Student: The target is bacterial ribosome-binding factor A: MSKRTEQIGGIIAKIISKILRDEIRDPRLGGLITITGVDVSKDLRNARVYWSVIGDEEVWREAEDGFKKAKGYIQRLVAQRLILKVTPRLEFVPDHTMERAQRIEMIIEELTHKDGE

The starting nanobody, numbered sequentially along its chain, is: QVQLQESGGGLVQPGGSLRLSCAASGSTSSILRVGWYRQVPGKERELVATIAINGYTGFADSARGRFTISRGNAKNTVYLQMNNLKPEDTAVYYCWSISVADNNRRTWGQGTQVTVSS

The predicted pose of the binder on its target:
């Protein structure tokens, strides 16, 4: 992955994170979604957007359905905000990795009050 | 574990308002998200609204602009304010939560009936 595609991927991740927080009101995409990475193709025409969510299998499936419905809208907003001649086509991919699982656990600990279990 | 009890349902005329409450007990400090489903007999459940501890709120298209969701700071209670109610909003409304204490699994209340009729 080139330095340019990594930089563009990071920009896309930040844009999508803000869109999810501020522009998407679908409850299936309702909070605690993390964009864990964005892989931009070498020709800059495609981007895989990796995401995770805190929850069980039903919550993950709801999020997948929410992304499917919101894909066109998110694509449009990214195109408006990304300073490139051609905006990569987005694909939303669930991220179930062990490293992601550890990050989610750390986020839960930061967001919840520990009472000395 | 987290236990949930809904209240505030009832009979209301079209155009009216209701406030539903979801009172949580048990390991309430571990709650990450709370939300509402509604069920019309013979139809699939609809995910109506959610509120997360990071401040996010979301609403189904059918509810957007008419419903708001909030959490009391000193209370273990989430409120669903429903305005401009329509006959299509008639359903049993179920509160649900996602919490660390329940292993990030969704748990449900018993439901409260909302009936909107002329």
């Amino acid at each position: 992955m080139s330095k340019r595609t990594e930089q563009i991927g990071g920009i896309i991740a930040k844009i999508i994170s803000k869109i999810l927080r501020d522009e998407i009101r679908d409850p299936r995409l309702g909070g605690l979604i993390t964009i864990t990475g964005v892989d931009v193709s070498k020709d800059l025409r495609n981007a895989r957007v990796y995401w995770s969510v805190i929850g069980d299998e039903e919550v993950w499936r709801e999020a997948e359905d929410g992304f499917k419905k919101a894909k066109g809208y998110i694509q449009r907003l990214v195109a408006q905000r990304l300073i490139l001649k051609v905006t990569p086509r987005l694909e939303f991919v669930p991220d179930h990795t062990m490293e992601r699982a550890q990050r989610i656990e750390m986020i839960i600990e930061e967001l919840t009050h520990k009472d000395g279990e | 574990q987290v236990q949930l009890q809904e209240s505030g349902g009832g009979l209301v005329q079209p155009g009216g308002s209701l406030r539903l409450s979801c009172a949580a007990s048990g390991s309430t400090s571990s709650i990450l998200r709370v939300g509402w489903y509604r069920q019309v007999p013979g139809k699939e459940r609809e995910l109506v609204a959610t509120i997360a501890i990071n401040g996010y709120t979301g609403f189904a298209d059918s509810a957007r602009g008419r419903f708001t969701i909030s959490r009391g700071n000193a209370k273990n209670t989430v409120y669903l304010q429903m305005n401009n109610l329509k006959p299509e909003d008639t359903a049993v409304y179920y509160c649900w939560s996602i919490s660390v204490a329940d292993n990030n699994r969704r748990t449900w209340g018993q439901g409260t009936q909302v009936t909107v009729s002329s």

Tutor: All structures and binding outcomes here are computational estimates, and none has been measured.

Student: What does Leu32Phe, in the binder's CDR1, do to target engagement?

Tutor: It probably weakens it. The leucine rests against target Ile108, whereas the ring meets target Ile54 instead. Either contact is hydrophobic, so the difficulty may be shape. The starting design remains the baseline.

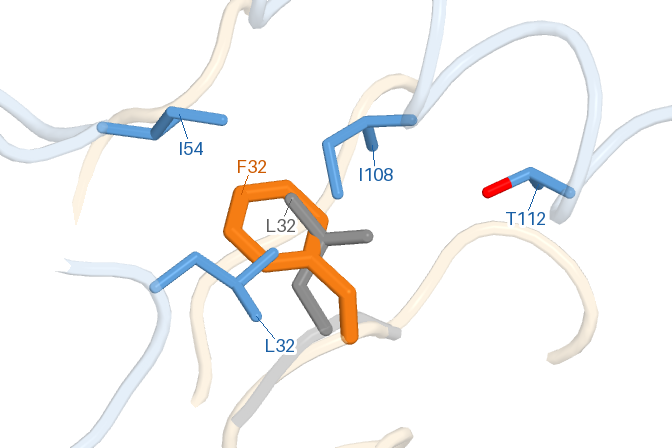
Leu32Phe near target Ile54 and Ile108, with the old side chain gray, the new one orange and target residues blue. Dashes in these pictures mark polar contacts in a single prediction; the text counts only contacts that most of the models share.

Student: Would Thr50Leu, in CDR2, outcompete the baseline?

Tutor: No, plausibly it would lose. Either side chain lies against target Pro27 and Gly30. With leucine, new hydrogen bonds appear elsewhere, but binder Leu32, Arg33 and Asn54 lose packing, suggesting that extra bulk displaces its neighbours.

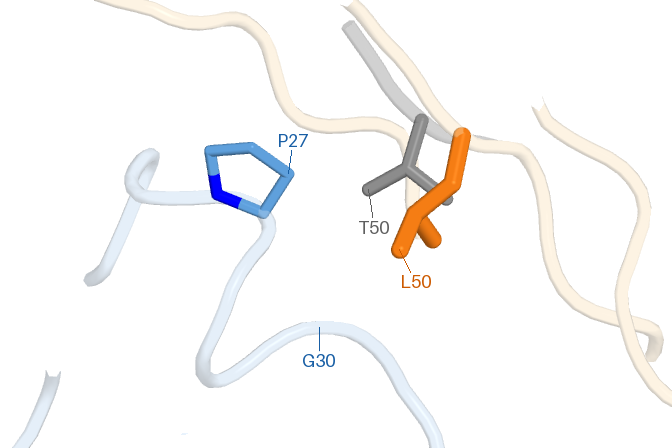
Thr50Leu beside target Pro27 and Gly30.

Student: Would Ile98Leu, in CDR3, bind less well than the baseline?

Tutor: Yes, far less well, by prediction. The isoleucine only grazes target Val59, yet its isomer yields no reliable bound arrangement. So light a contact doesn't explain the drop.

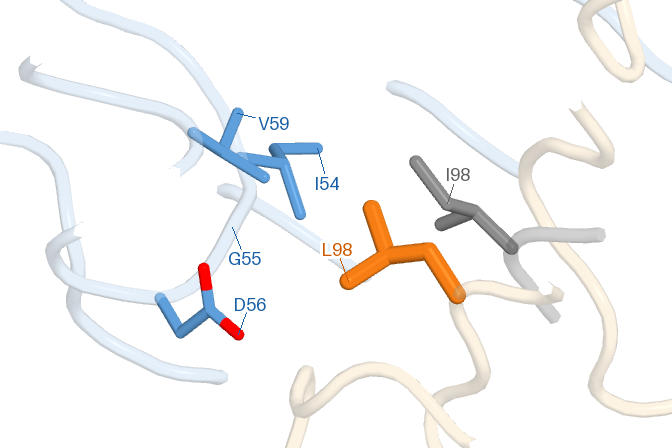
Ile98Leu near target Ile54 and Val59.

Student: What follows from Tyr56Gly, in CDR2?

Tutor: Probably much weaker engagement. The tyrosine hydrogen-bonds to the backbone of target Ile24 and Asp26 and covers Leu29 and Gly30. Glycine has no side chain to fill that space, and the complex cannot be placed with confidence.

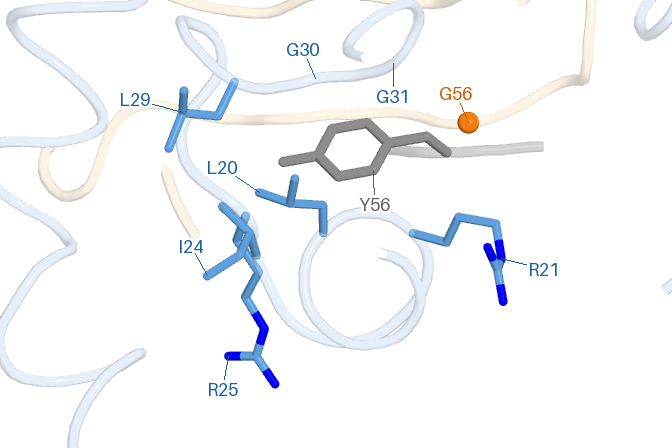
Tyr56Gly with target Ile24, Leu29 and Gly30.

Student: Would Gly58Trp, also in CDR2, beat the baseline?

Tutor: No, it would plausibly lose badly. The glycine skims target Arg25, Asp26 and Pro27, and with tryptophan no dependable pose emerges. There may be too little room beside that loop.

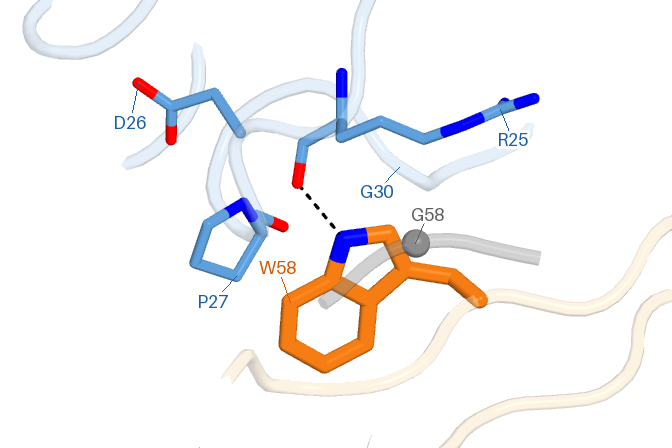
Gly58Trp beside target Arg25, Asp26 and Pro27.

Student: Would Arg33Gln, in CDR1, weaken binding?

Tutor: No, it is predicted to bind better. Glutamine gives up arginine's packing on target Gly30 but keeps the hydrogen bond to its backbone, and binder Tyr56 gains one to the backbone of target Arg25. A shorter, neutral donor may sit more easily by this arginine-rich loop. This variant becomes the baseline.

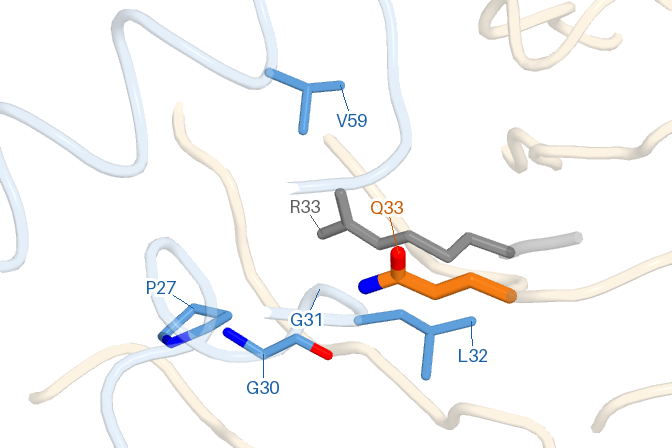
Arg33Gln near target Pro27, Gly30 and Leu32.

Student: In the next step, how does Tyr56Pro affect engagement?

Tutor: It probably lowers it. Tyrosine bonds to the target backbone from Ile24 to Asp26, while proline merely brushes target Arg21. Binder Thr50 and Asn54 lose packing too. Proline's small ring seems unable to reach into the loop.

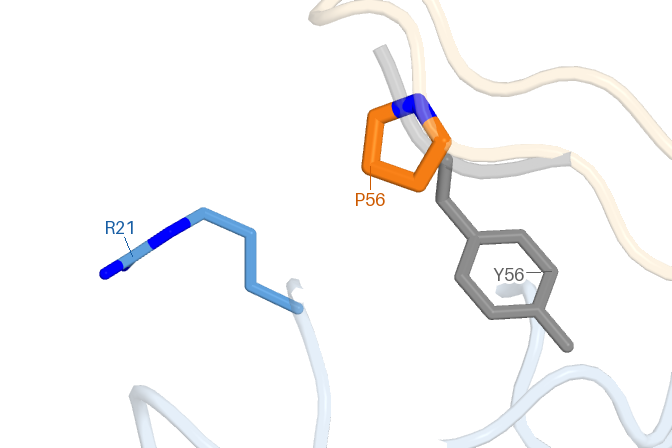
Tyr56Pro near target Arg21, with the old binder laid onto the new pose.

Student: Could Gly58Tyr outcompete the baseline?

Tutor: No, it is expected to fall far behind. Where glycine hardly touches the target, tyrosine presses against Ile24 through Pro27 and Gly30. But binder Thr50 loses its hold on target Pro27 and Gly30, and binder Asn54 leaves target Leu32. The ring apparently wedges the surfaces apart.

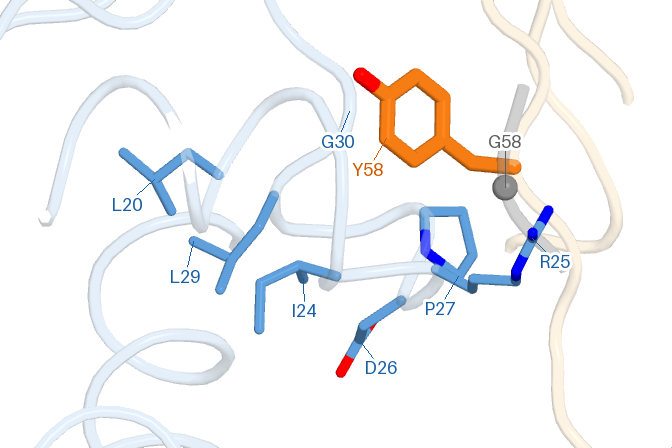
Gly58Tyr against target Ile24 through Pro27 and Gly30.

Student: Would Asn103Asp, in CDR3, bind less well?

Tutor: No, about as well, as modelled. Neither residue makes lasting contact with the target, so the new charge has no partner. Binder Thr50 slips off target Gly30 at little apparent cost. The baseline keeps asparagine.

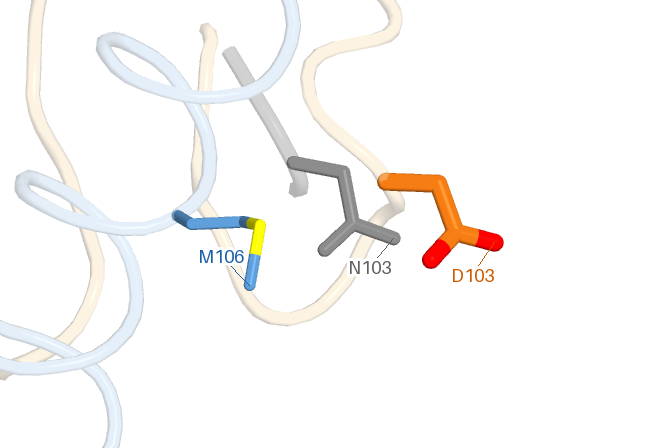
Asn103Asp near target Met106.

Student: What is the consequence of Tyr56Asp?

Tutor: Probably weaker engagement. Aspartate leans on target Arg21, but tyrosine's backbone hydrogen bonds and its contact with target Gly30 vanish, and binder Thr50 and Asn54 again lose packing. A short, charged group seems a poor substitute for the ring.

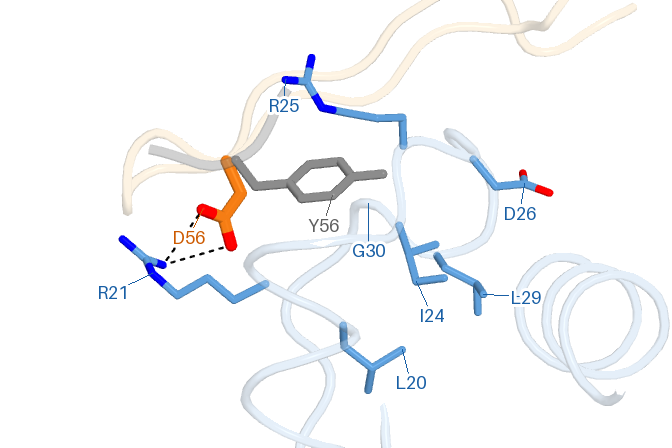
Tyr56Asp with target Arg21 and Ile24 through Asp26.

Student: Would Arg106Asn, in CDR3, win against the baseline?

Tutor: No, it would plausibly lose by a wide margin. Arginine forms a salt bridge with target Glu62, and its backbone bonds to target Asp56. Asparagine hydrogen-bonds to Asp56 but cannot make the bridge, and binder Gln33 loses its bond to target Gly30. New packing elsewhere doesn't appear to compensate.

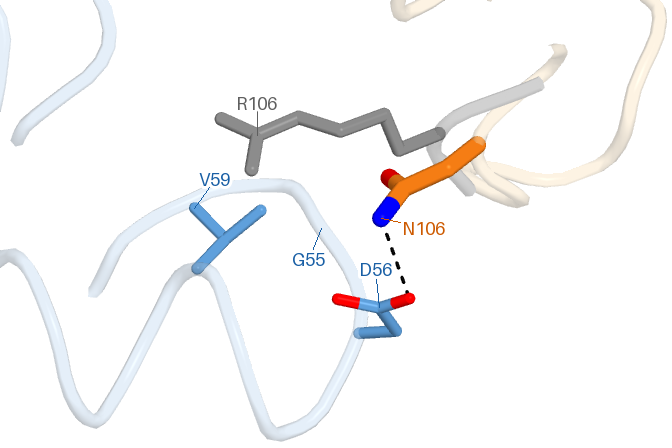
Arg106Asn near target Asp56 and Val59, with the old binder laid onto the new pose.

Student: Would Ile98Met bind worse than the baseline?

Tutor: Yes, it is predicted to be much worse. Methionine settles against target Ile54, which isoleucine only brushes, but binder Thr50, Asn54 and Arg106 all lose contacts. Perhaps isoleucine's branching near the backbone holds CDR3 in shape.

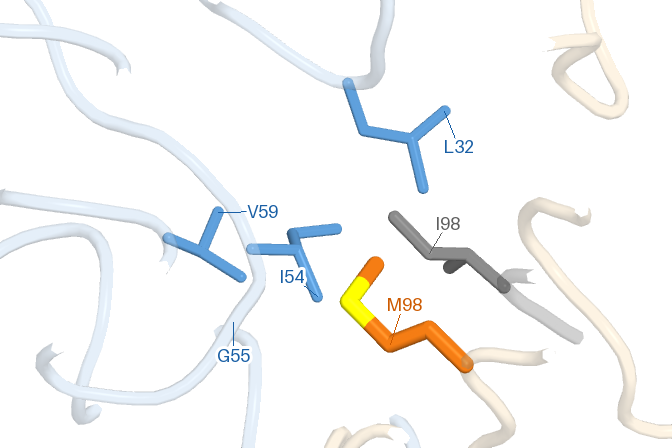
Ile98Met near target Ile54 and Val59.

Student: How does Arg106His change engagement?

Tutor: It probably weakens it greatly. Histidine keeps the backbone bond to target Asp56, adds another hydrogen bond to it, and lies against Asp56 and Glu58. Yet the Glu62 salt bridge disappears, and a mostly neutral ring likely suits this acidic patch less.

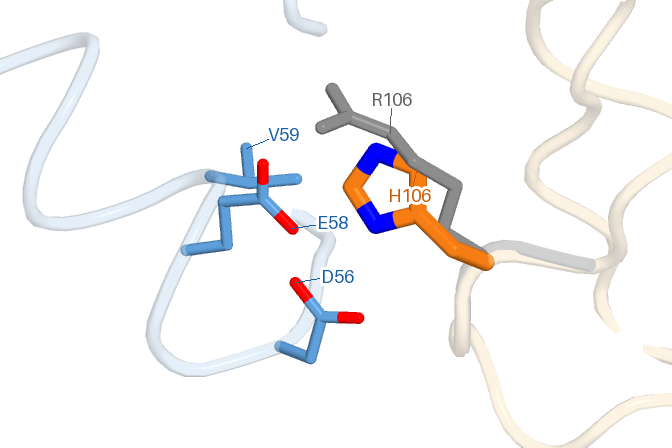
Arg106His beside target Asp56 and Glu58, with the old binder laid onto the new pose.

Student: Would Ile98Gly outcompete the baseline?

Tutor: No, it would plausibly trail far behind. The light contacts with target Ile54 and Val59 go, as does binder Arg106's backbone bond to target Asp56. With leucine, methionine and glycine all faring badly, isoleucine's particular shape seems to matter.

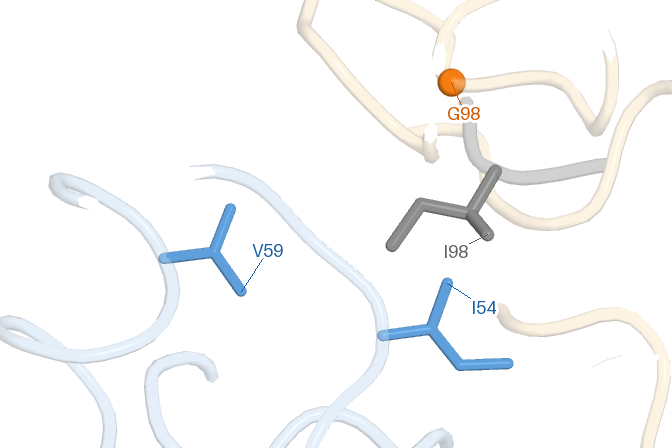
Ile98Gly near target Ile54 and Val59.

Student: Would Asn103Gly reduce binding?

Tutor: No, predicted binding is about the same. Glycine, like asparagine, has no stable contact with the target, so the amide seems dispensable. Binder Arg64 leaves target Arg25 with little effect. The baseline is unchanged.

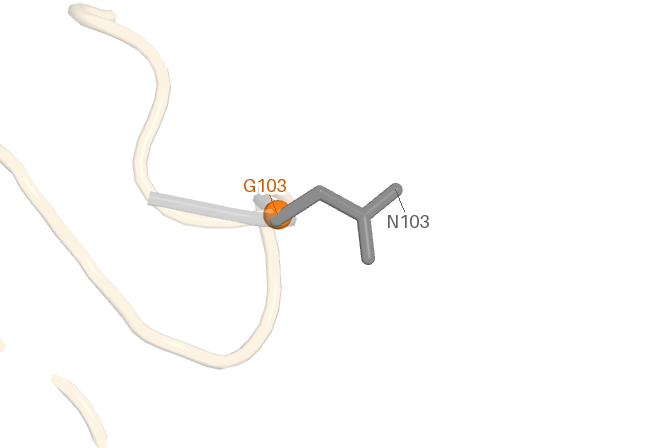
Asn103Gly with the old binder laid onto the new pose and no target residue close enough to draw.

Student: What does Arg106Thr do to engagement?

Tutor: It probably makes it far weaker. Threonine hydrogen-bonds to target Asp56, but the Glu62 bridge goes, along with binder Gln33's bond to target Gly30. Every replacement so far bonds to Asp56 and still suffers, which points to arginine's charge and reach.

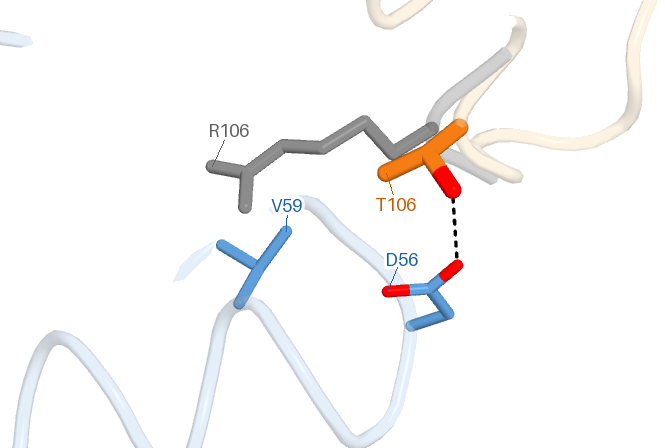
Arg106Thr near target Asp56 and Val59, with the old binder laid onto the new pose.

Student: Would Tyr56Phe outcompete the baseline?

Tutor: Plausibly not; they look evenly matched. Lacking the hydroxyl, phenylalanine loses the hydrogen bonds to the target backbone, but it nestles against target Ile24, Arg25, Leu29 and Gly30. Given how glycine, proline and aspartate fare, the aromatic ring looks like the important part. The baseline retains tyrosine.

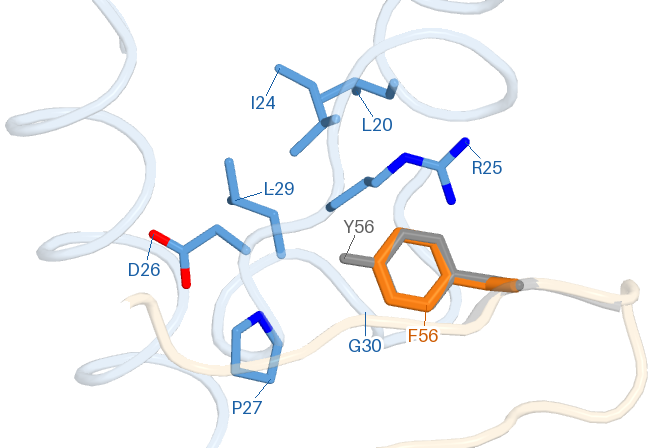
Tyr56Phe among target Ile24, Arg25, Leu29 and Gly30.

Student: Would Asn103Val bind less well than the baseline?

Tutor: No, it is expected to bind better. Where asparagine makes no steady contact, valine tucks against target Ile54, Arg100 and Ile104, and its backbone hydrogen-bonds to that of target Gly55. Binder Ile98 and Val100 gain contacts too, though binder Asn104 leaves target Ile54. Valine seems to use a hydrophobic patch that asparagine, aspartate and glycine leave empty. This mutation is kept.

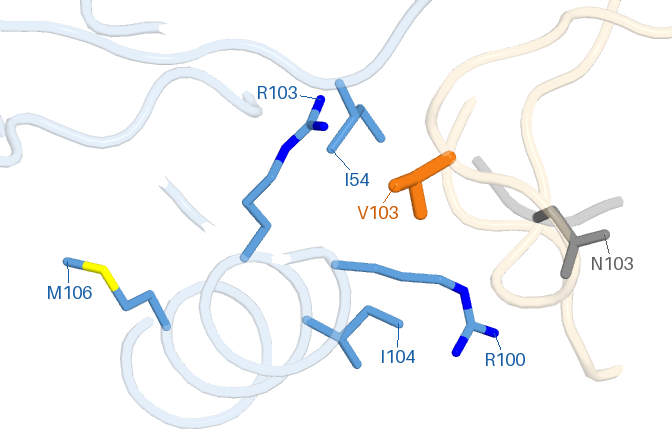
Asn103Val with target Ile54, Arg100 and Ile104.

Student: Which design is best overall?

Tutor: The one carrying Arg33Gln and Asn103Val, with a confidently modelled interface and far better predicted binding than the start: QVQLQESGGGLVQPGGSLRLSCAASGSTSSILQVGWYRQVPGKERELVATIAINGYTGFADSARGRFTISRGNAKNTVYLQMNNLKPEDTAVYYCWSISVADVNRRTWGQGTQVTVSS

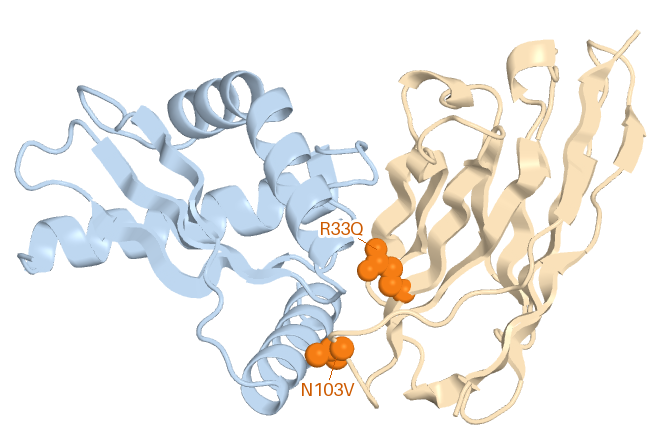
The final complex, with the target pale blue, the binder pale orange and the mutated side chains as orange spheres.

Student: So what does this target want from a binder?

Tutor: Along the target loop from Ile24 to Gly30, the predictions favor an aromatic ring at binder position 56, threonine over leucine at 50, glycine at 58, and glutamine over arginine at 33. Around target Ile54 and Ile104, they favor branched hydrophobic residues: valine at binder 103, isoleucine at 98, and leucine over phenylalanine at 32. The target's acidic patch of Asp56, Glu58 and Glu62 appears to want arginine at binder 106, which in the final model bridges to Asp56 and Glu58.

They argue against bulk at binder 50 or 58, removing the ring at 56 or the charge at 106, and even conservative mutations at 98. Added local contacts are a poor bargain when they appear to unseat the rest of the interface.